# A nanobody against an ArsR family regulator, one swap at a time

Our starting design is a 119-residue nanobody with no settled place on its target: the modelling cannot say with confidence how it sits. That target is an ArsR family transcriptional regulator from Pseudomonadota, possibly a single domain of the protein. Every structure and every change in binding here comes from computation, not from measurement.

Target sequence: MQTEPQLQEVLHALANRHRLMIIRWLADPKAHFPIQRDGDLTEDGVCVSFITDKTGLSQPTVTTHMQVLAKAGLVIPTRIKNWVYYRLNDAVAEQFLGELGALLRRS

Starting nanobody: QVQLVESGGGLVQPGGSLRLSCAASGSISSLKYEGWYRQAPGEQRESVASMFRDGKTAYADSVKGRFTISRDNAKNTVALQMNSLKPEDTAVYYCHAMRSRGGTYYEYWGQGTQVTVSS

Structure prediction before any mutation:
């Protein structure tokens, strides 16, 4: 059996209250963020400035959190003009749920 | 402190029009954003129109061409003109504003006004 670094990286990325909340927002961005002038909330993601505002953290701190999430593959960055937008990576999220389920299931 | 009060909701037939108004009290000169959300029964709320500090606007695809957000600085109000209303526009509409001051995020919501589009 080959160990999957992705599972451990995703677990590490989610082990932080700010990153968990950011993921909750990115799973349903239309419920949590206003319509953006650039970038579609679903197709392109949420501008880092809106994420920063909603967390109440400094922008360097939010950038660090987003880099941890992106390294785990949980979020996908897209640059539009001078700004970065983040959306949830549905494929990684589904793979993680499947792997965690297989780990914890008794059968 | 900023307080937001909506008005102008009601019952209208499909194809009709309504104008919602949001009166703001308190200091609003530092707002980053003003806008409108809606929430239909059993659904999550969604942003339908945004107005940014530079005066630019954005709209949800479901309302583009039918809704117009505008601001009256003399009256300190933000309005949502809703034309060609459809039954799927039935919802409670909320006025929303955001401000960042001294590194602290502030979010303000009105109490909501009901819009019902029905034959």
């Amino acid at each position: 059996m080959q160990t999957e670094p992705q599972l451990q990286e995703v677990l590490h990325a989610l082990a932080n209250r700010h990153r968990l909340m950011i993921i909750r927002w990115l799973a349903d961005p239309k419920a949590h963020f206003p319509i953006q002038r650039d970038g579609d909330l679903t197709e392109d993601g949420v501008c880092v400035s809106f994420i920063t505002d909603k967390t109440g953290l400094s922008q360097p701190t939010v950038t660090t959190h987003m880099q941890v999430l992106a390294k785990a593959g949980l979020v996908i960055p897209t640059r539009i003009k001078n700004w970065v937008y983040y959306r949830l990576n549905d494929a990684v999220a589904e793979q993680f749920l499947g792997e965690l389920g297989a780990l914890l299931r008794r059968s | 402190q900023v307080q937001l009060v909506e008005s102008g909701g009601g019952l209208v037939q499909p194809g009709g029009s309504l104008r919602l108004s949001c009166a703001a009290s308190g200091s609003i000169s530092s707002l980053k954003y003003e806008g409108w959300y809606r929430q239909a029964p059993g659904e999550q709320r969604e942003s339908v129109a945004s107005m940014f500090r530079d005066g630019k606007t954005a709209y949800a695809d479901s309302v583009k061409g039918r809704f117009t957000i505008s601001r009256d600085n003399a009256k300190n109000t933000v309005a949502l003109q809703m034309n060609s209303l459809k039954p799927e526009d039935t919802a409670v509409y909320y006025c929303h504003a955001m401000r960042s001051r001294g590194g602290t995020y502030y979010e303000y919501w009105g109490q909501g006004t009901q819009v019902t589009v029905s034959s």

Residues are numbered sequentially along each chain, without an antibody numbering scheme. Every swap is in the binder, and each variant is made from the running best and compared with it.

## Across the three CDRs

Take Y33 in CDR1, whose partners we cannot name without a reliable pose. Is the Y33N variant predicted to bind the target worse? Yes, worse. Its placement is still uncertain, so we can only suspect that trading an aromatic ring for a small amide removes useful surface.

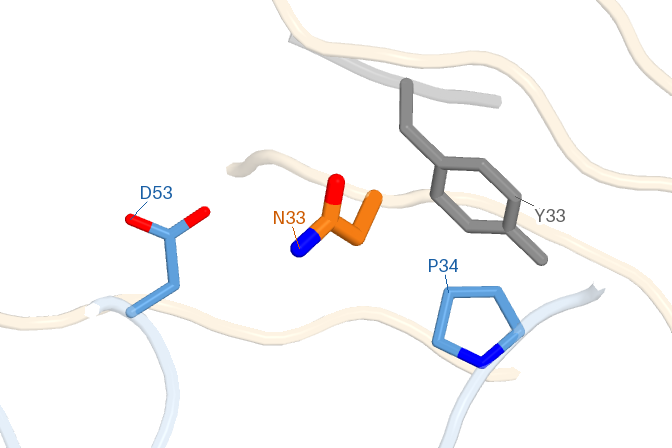
Y33N near target P34 and D53, with the old side chain gray, the new one orange and target residues blue. These views use one predicted model apiece and draw its polar contacts as dashes; only those that persist from model to model count as bonds in the text.

E107 is an acidic residue in CDR3. If E107W were adopted, would it be worth keeping for binding purposes? No, predicted binding declines with it. The swap removes a charge and adds a large ring, and with no dependable pose we cannot separate those effects.

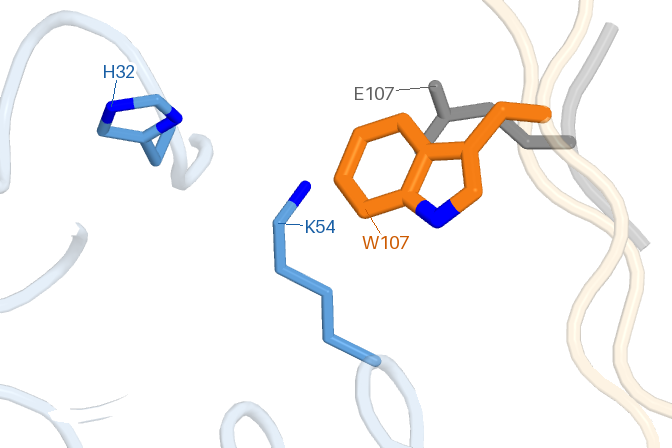
E107W with target H32 and K54.

Y59, in CDR2, likewise has no known partner. True or false: Y59M would cost the binder some of its predicted binding. False; binding is about the same. The pose remains unresolved, and a flexible methionine seems to serve about as well as the ring. We stay with the starting design.

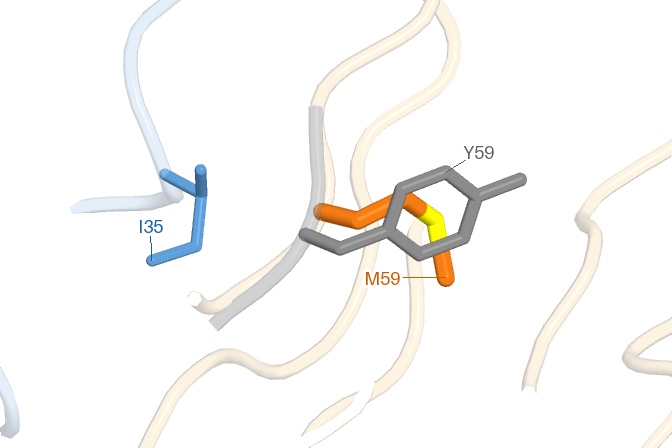
Y59M with target I35.

Also in CDR2 is the binder's D54. Does D54N cost us anything in the model? Yes, binding is lost. Asparagine keeps roughly the shape of aspartate without its charge, so the charge may matter, though there are no trustworthy contacts to confirm it.

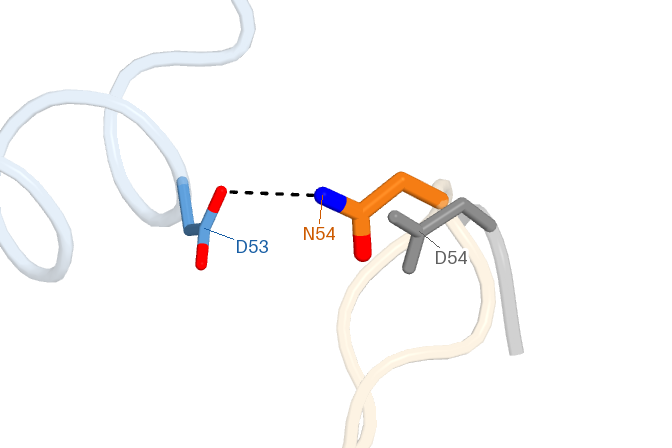
D54N with target D53, the old binder laid onto the new pose.

Back in CDR1, K32 carries a positive charge. Should we expect the K32E variant to bind worse? Yes, worse. The nanobody still finds no definite position, but reversing the charge here appears unwelcome.

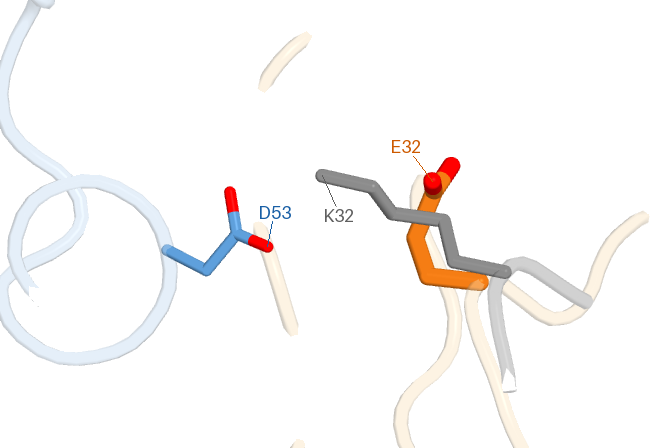
K32E with target D53.

F52 gives CDR2 a hydrophobic ring. Would F52E be worth keeping? No, computed binding falls. No reliable contacts show why, although a carboxylate is generally much harder to bury at an interface than a phenyl ring.

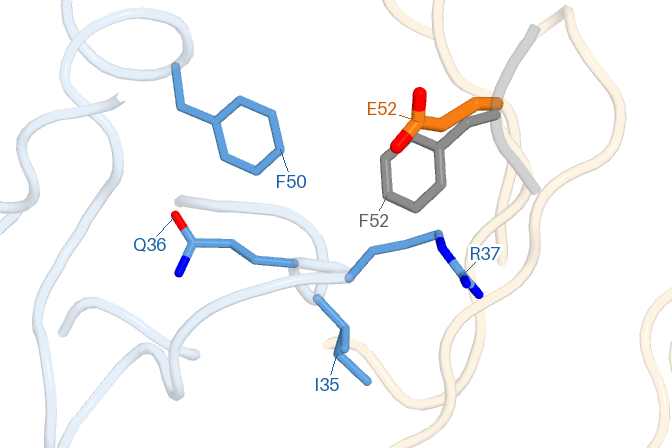
F52E with target I35, Q36, R37 and F50.

M98 lies near the beginning of CDR3. True or false: M98I would give up some modelled binding. False; binding is retained, with no real gain and no clearer pose. One hydrophobic side chain apparently stands in for the other, and methionine stays.

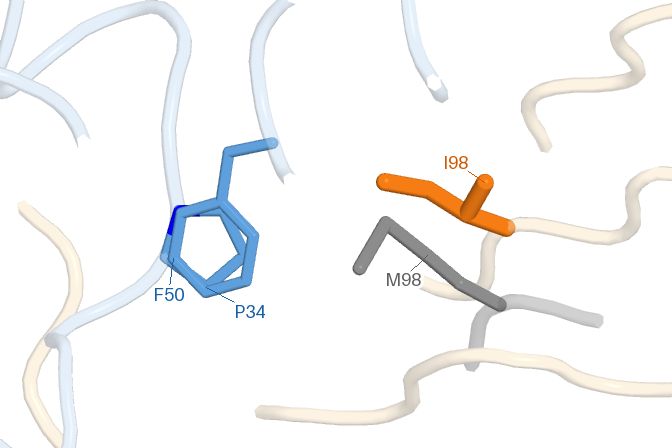
M98I with target P34 and F50.

Return to the binder's K32, this time with an uncharged replacement. Does K32L cost us any predicted binding? Yes, it does, and the placement stays uncertain. Since both leucine and glutamate fall short of lysine, the positive charge itself is plausibly useful.

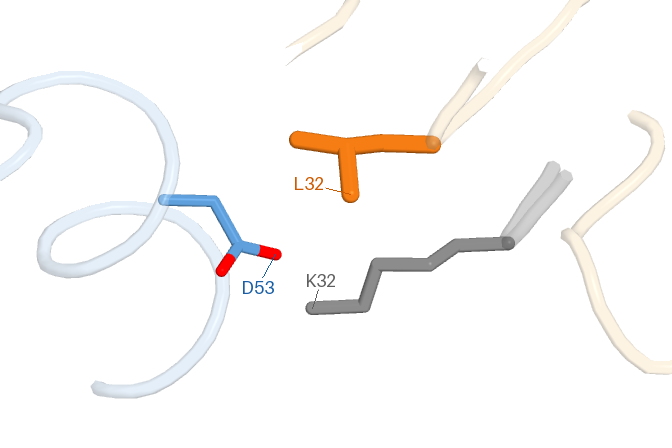
K32L with target D53.

Position 33 in CDR1 still holds its original tyrosine. Is Y33R expected to bind worse? Yes, worse, again without a dependable pose. Arginine is large where asparagine is small, yet both lose, which suggests that size alone cannot replace the ring.

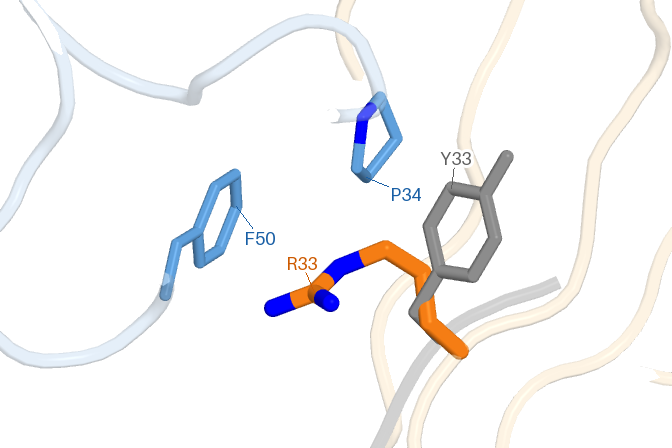
Y33R with target P34 and F50.

G103 in CDR3 has no side chain at all. If G103S were adopted, would it be worth keeping? Not especially; computed binding barely changes. The pose is no clearer, and a small side chain seems merely tolerated, so glycine remains.

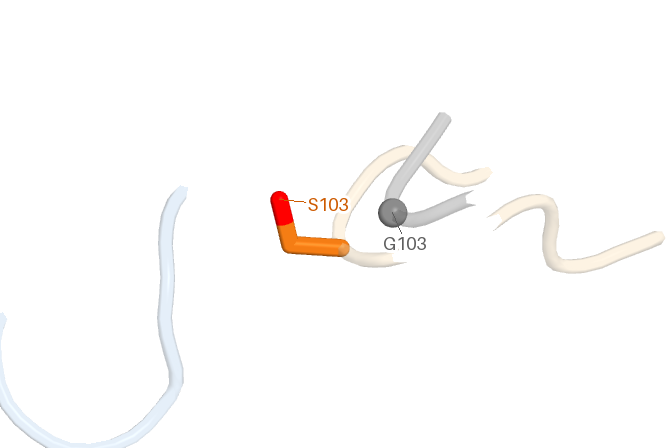
G103S, with no target residue close enough to draw.

Now cut the binder's Y59 in CDR2 back to a methyl group. True or false: Y59A would cost some predicted binding. False; it stays about level. With methionine and alanine both neutral, this ring probably contributes little in these loosely placed designs. The starting design is still the running best.

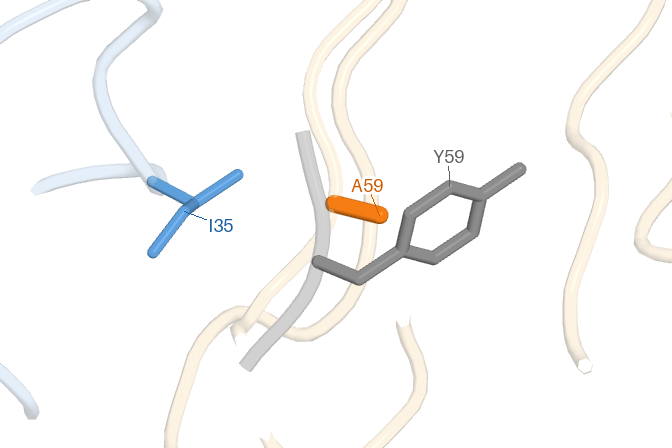
Y59A with target I35.

Tyrosine 33 of CDR1, still without known partners, can also be exchanged for a larger aromatic. Does Y33W cost us anything in the model? No, it gains binding and becomes the running best. The nanobody now has a pose we can describe, yet W33 makes no consistent contact with the target, so the contacts do not explain the gain. Alongside asparagine and arginine, the result suggests a preference for a broad aromatic side chain.

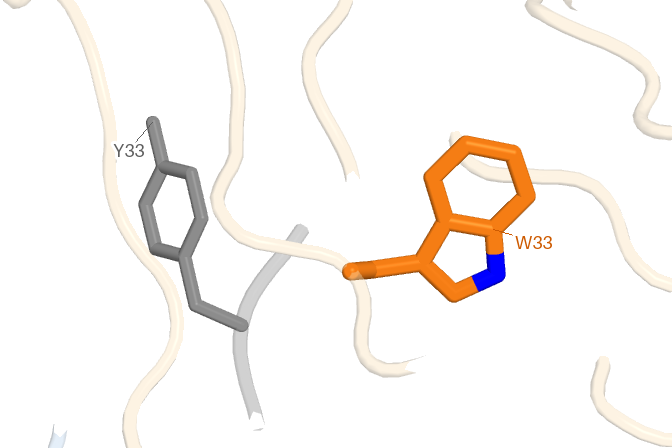
Y33W, the old binder laid onto the new pose, with no target residue close enough to draw.

## CDR3 and the target's helices

In the running best, Y105 of CDR3 rests against the target's helical residues M21, W25 and T55. Is the Y105W variant predicted to bind worse? Yes, far worse. The nanobody no longer has a well-defined position. Perhaps the double ring is too large for the space that tyrosine occupies.

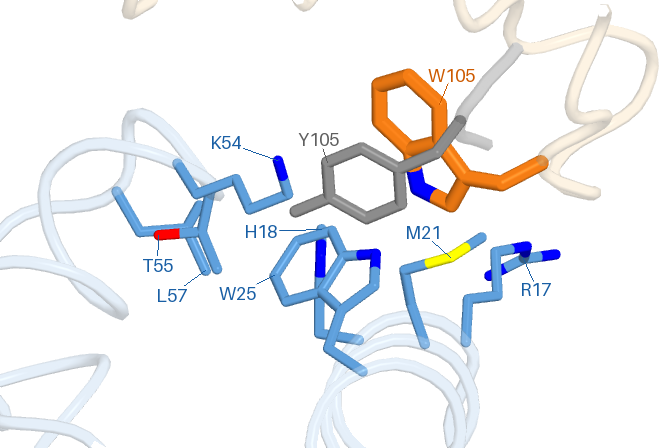
Y105W with surrounding target residues, including M21, W25, K54 and T55.

Nearby in CDR3, G103 just grazes the target's R17 and H18. Would G103Y be worth keeping? No, modelled binding drops sharply, and the pose becomes unreliable. Serine was tolerated here in the starting design, so the bulk of tyrosine is a likelier problem than the loss of glycine as such.

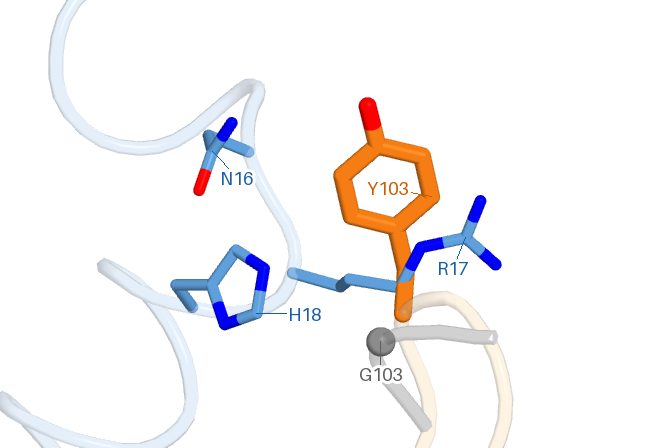
G103Y with target N16, R17 and H18, the variant laid onto the earlier design's pose.

The binder's Y105 still lies against target M21, W25 and T55. True or false: Y105P would cost some predicted binding. False; it gains binding, and we carry it forward with W33. P105 keeps contact with M21 and W25 and meets the target's K54 in place of T55. Elsewhere, framework S47 gains a hydrogen bond to the backbone of target I35.

Proline is compact, restrains the backbone and often stacks well against tryptophan. Given the result with tryptophan at 105, a reasonable inference is that this site prefers a small, rigid ring to added bulk.

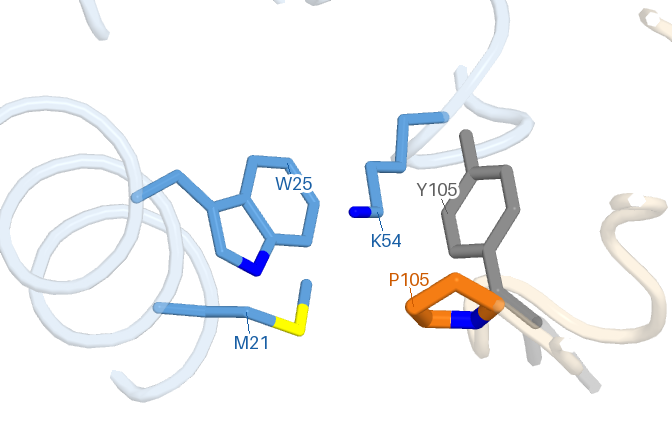
Y105P with target M21, W25 and K54, the old binder laid onto the new pose.

## CDR2 and the target loop around P34

The binder's S50, in CDR2, only brushes P34 and I35 in a target loop. Does S50L cost us anything in computed binding? No, it gains, and L50 joins the running best. Leucine presses against target P34 and F50, nonpolar surfaces that probably suit it better than they suit a short, polar serine.

The neighbours adjust too. The binder's W33 gains a hydrogen bond to target D53, and its F52 moves from target P34 to R37. Framework Y37 gives up a hydrogen bond to the backbone of target F33 and settles against P34, while the binder's S100 loses one to the backbone of D53. Better packing appears to outweigh those lost bonds.

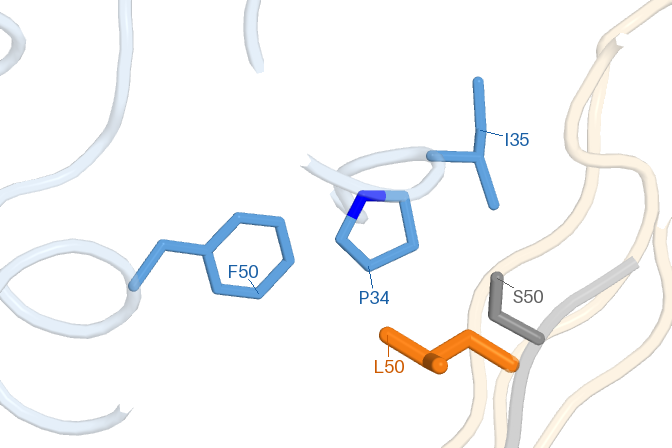
S50L with target P34, I35 and F50.

## CDR1 and CDR3 near the target's D53 and K54

In this newer design, K32 of CDR1 lightly touches the target's D53. Is K32E, made on this background, expected to bind worse? Yes, far worse. E32 lies against D53, bringing two negative charges together, and the pose shifts. The binder's W33 loses its packing against target F33 and K54, and L50 loses target F50.

Repulsion is the likely trigger. It cannot explain the earlier loss with neutral leucine, however, so lysine probably also offers a favorable charge near D53. Even a light contact can matter.

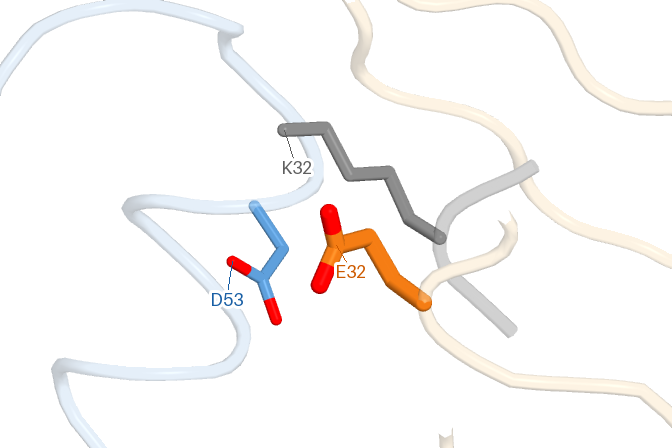
K32E with target D53.

E107 in CDR3 forms a salt bridge with the target's K54. If E107D were adopted, would it be worth keeping? Yes, predicted binding improves, and this becomes the running best. The shorter D107 has no lasting contact with the target, so the salt bridge is gone and the contacts leave the gain unexplained. Tryptophan did worse here in the starting design; a short acidic side chain may simply suit the loop.

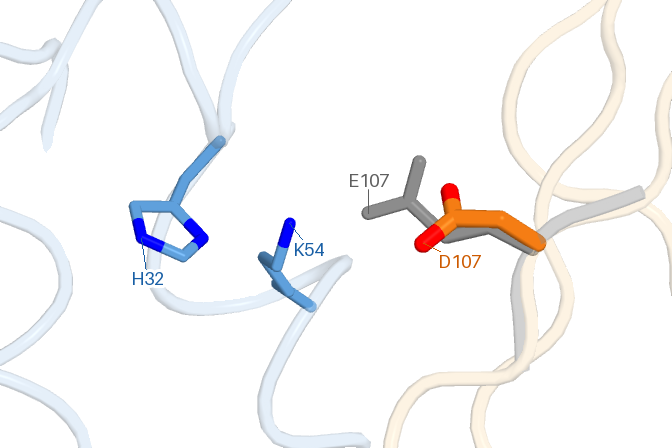
E107D with target H32 and K54.

T104, next to the binder's P105 in CDR3, makes no consistent contact with the target. True or false: T104D would cost some modelled binding. True, and the loss is large; the nanobody can no longer be placed reliably. No lost contact of T104 accounts for this. Adding a charge or removing threonine's branched side chain might disturb the loop's shape.

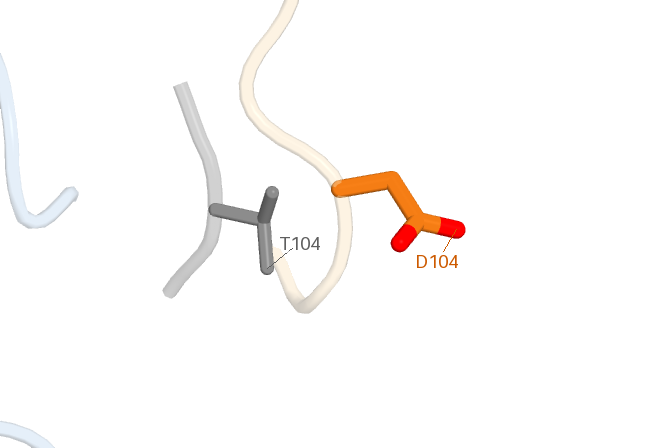
T104D laid onto the earlier design's pose, with no target residue close enough to draw.

## What this target wants from a binder

The best design overall carries Y33W/S50L/Y105P/E107D. It is predicted to bind far better than the start, and its interface is modelled with confidence.

Final nanobody: QVQLVESGGGLVQPGGSLRLSCAASGSISSLKWEGWYRQAPGEQRESVALMFRDGKTAYADSVKGRFTISRDNAKNTVALQMNSLKPEDTAVYYCHAMRSRGGTPYDYWGQGTQVTVSS

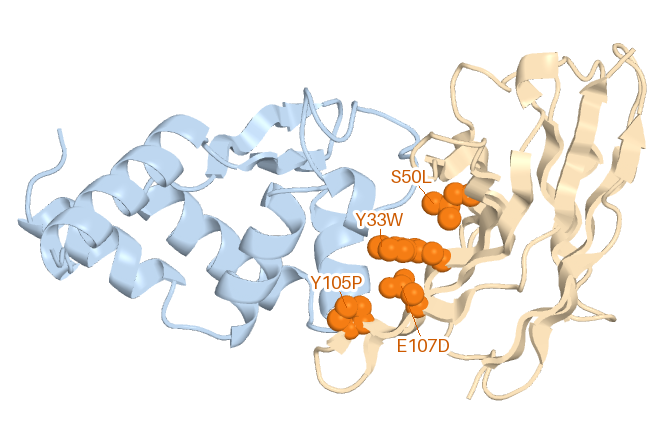
The whole final complex, with the target pale blue, the binder pale orange and the side chains that differ from the start as orange spheres.

The predictions favor aromatic and nonpolar coverage of the target's loop from F33 to R37 and its neighbouring helix. At the centre, a tryptophan at binder position 33 lies against target F33, P34, F50, D53 and K54 and hydrogen-bonds to D53. A leucine at 50 covers P34 and F50, and a phenylalanine at 52 meets R37 and F50. The binder's K56 and A58 also reach R37, while framework Y37 and S47 rest on P34, with S47 bonding to the backbone of I35.

Along the helices, the models favor a positive lysine at binder position 32 beside target D53, and a compact proline at 105 against W25 and K54. The binder's M98 packs against D53 and K54, and its S100 hydrogen-bonds to the backbone of target K54, T55 and G56. Aspartate is preferred at binder position 107, although it makes no steady contact.

In the binder, the predictions argue against acidic residues at 32, 52 and 104, leucine at 32, asparagine or arginine at 33, and asparagine at 54. Above all, they favor keeping CDR3 compact: tyrosine at 103 and tryptophan at 105 or 107 each lower the computed binding.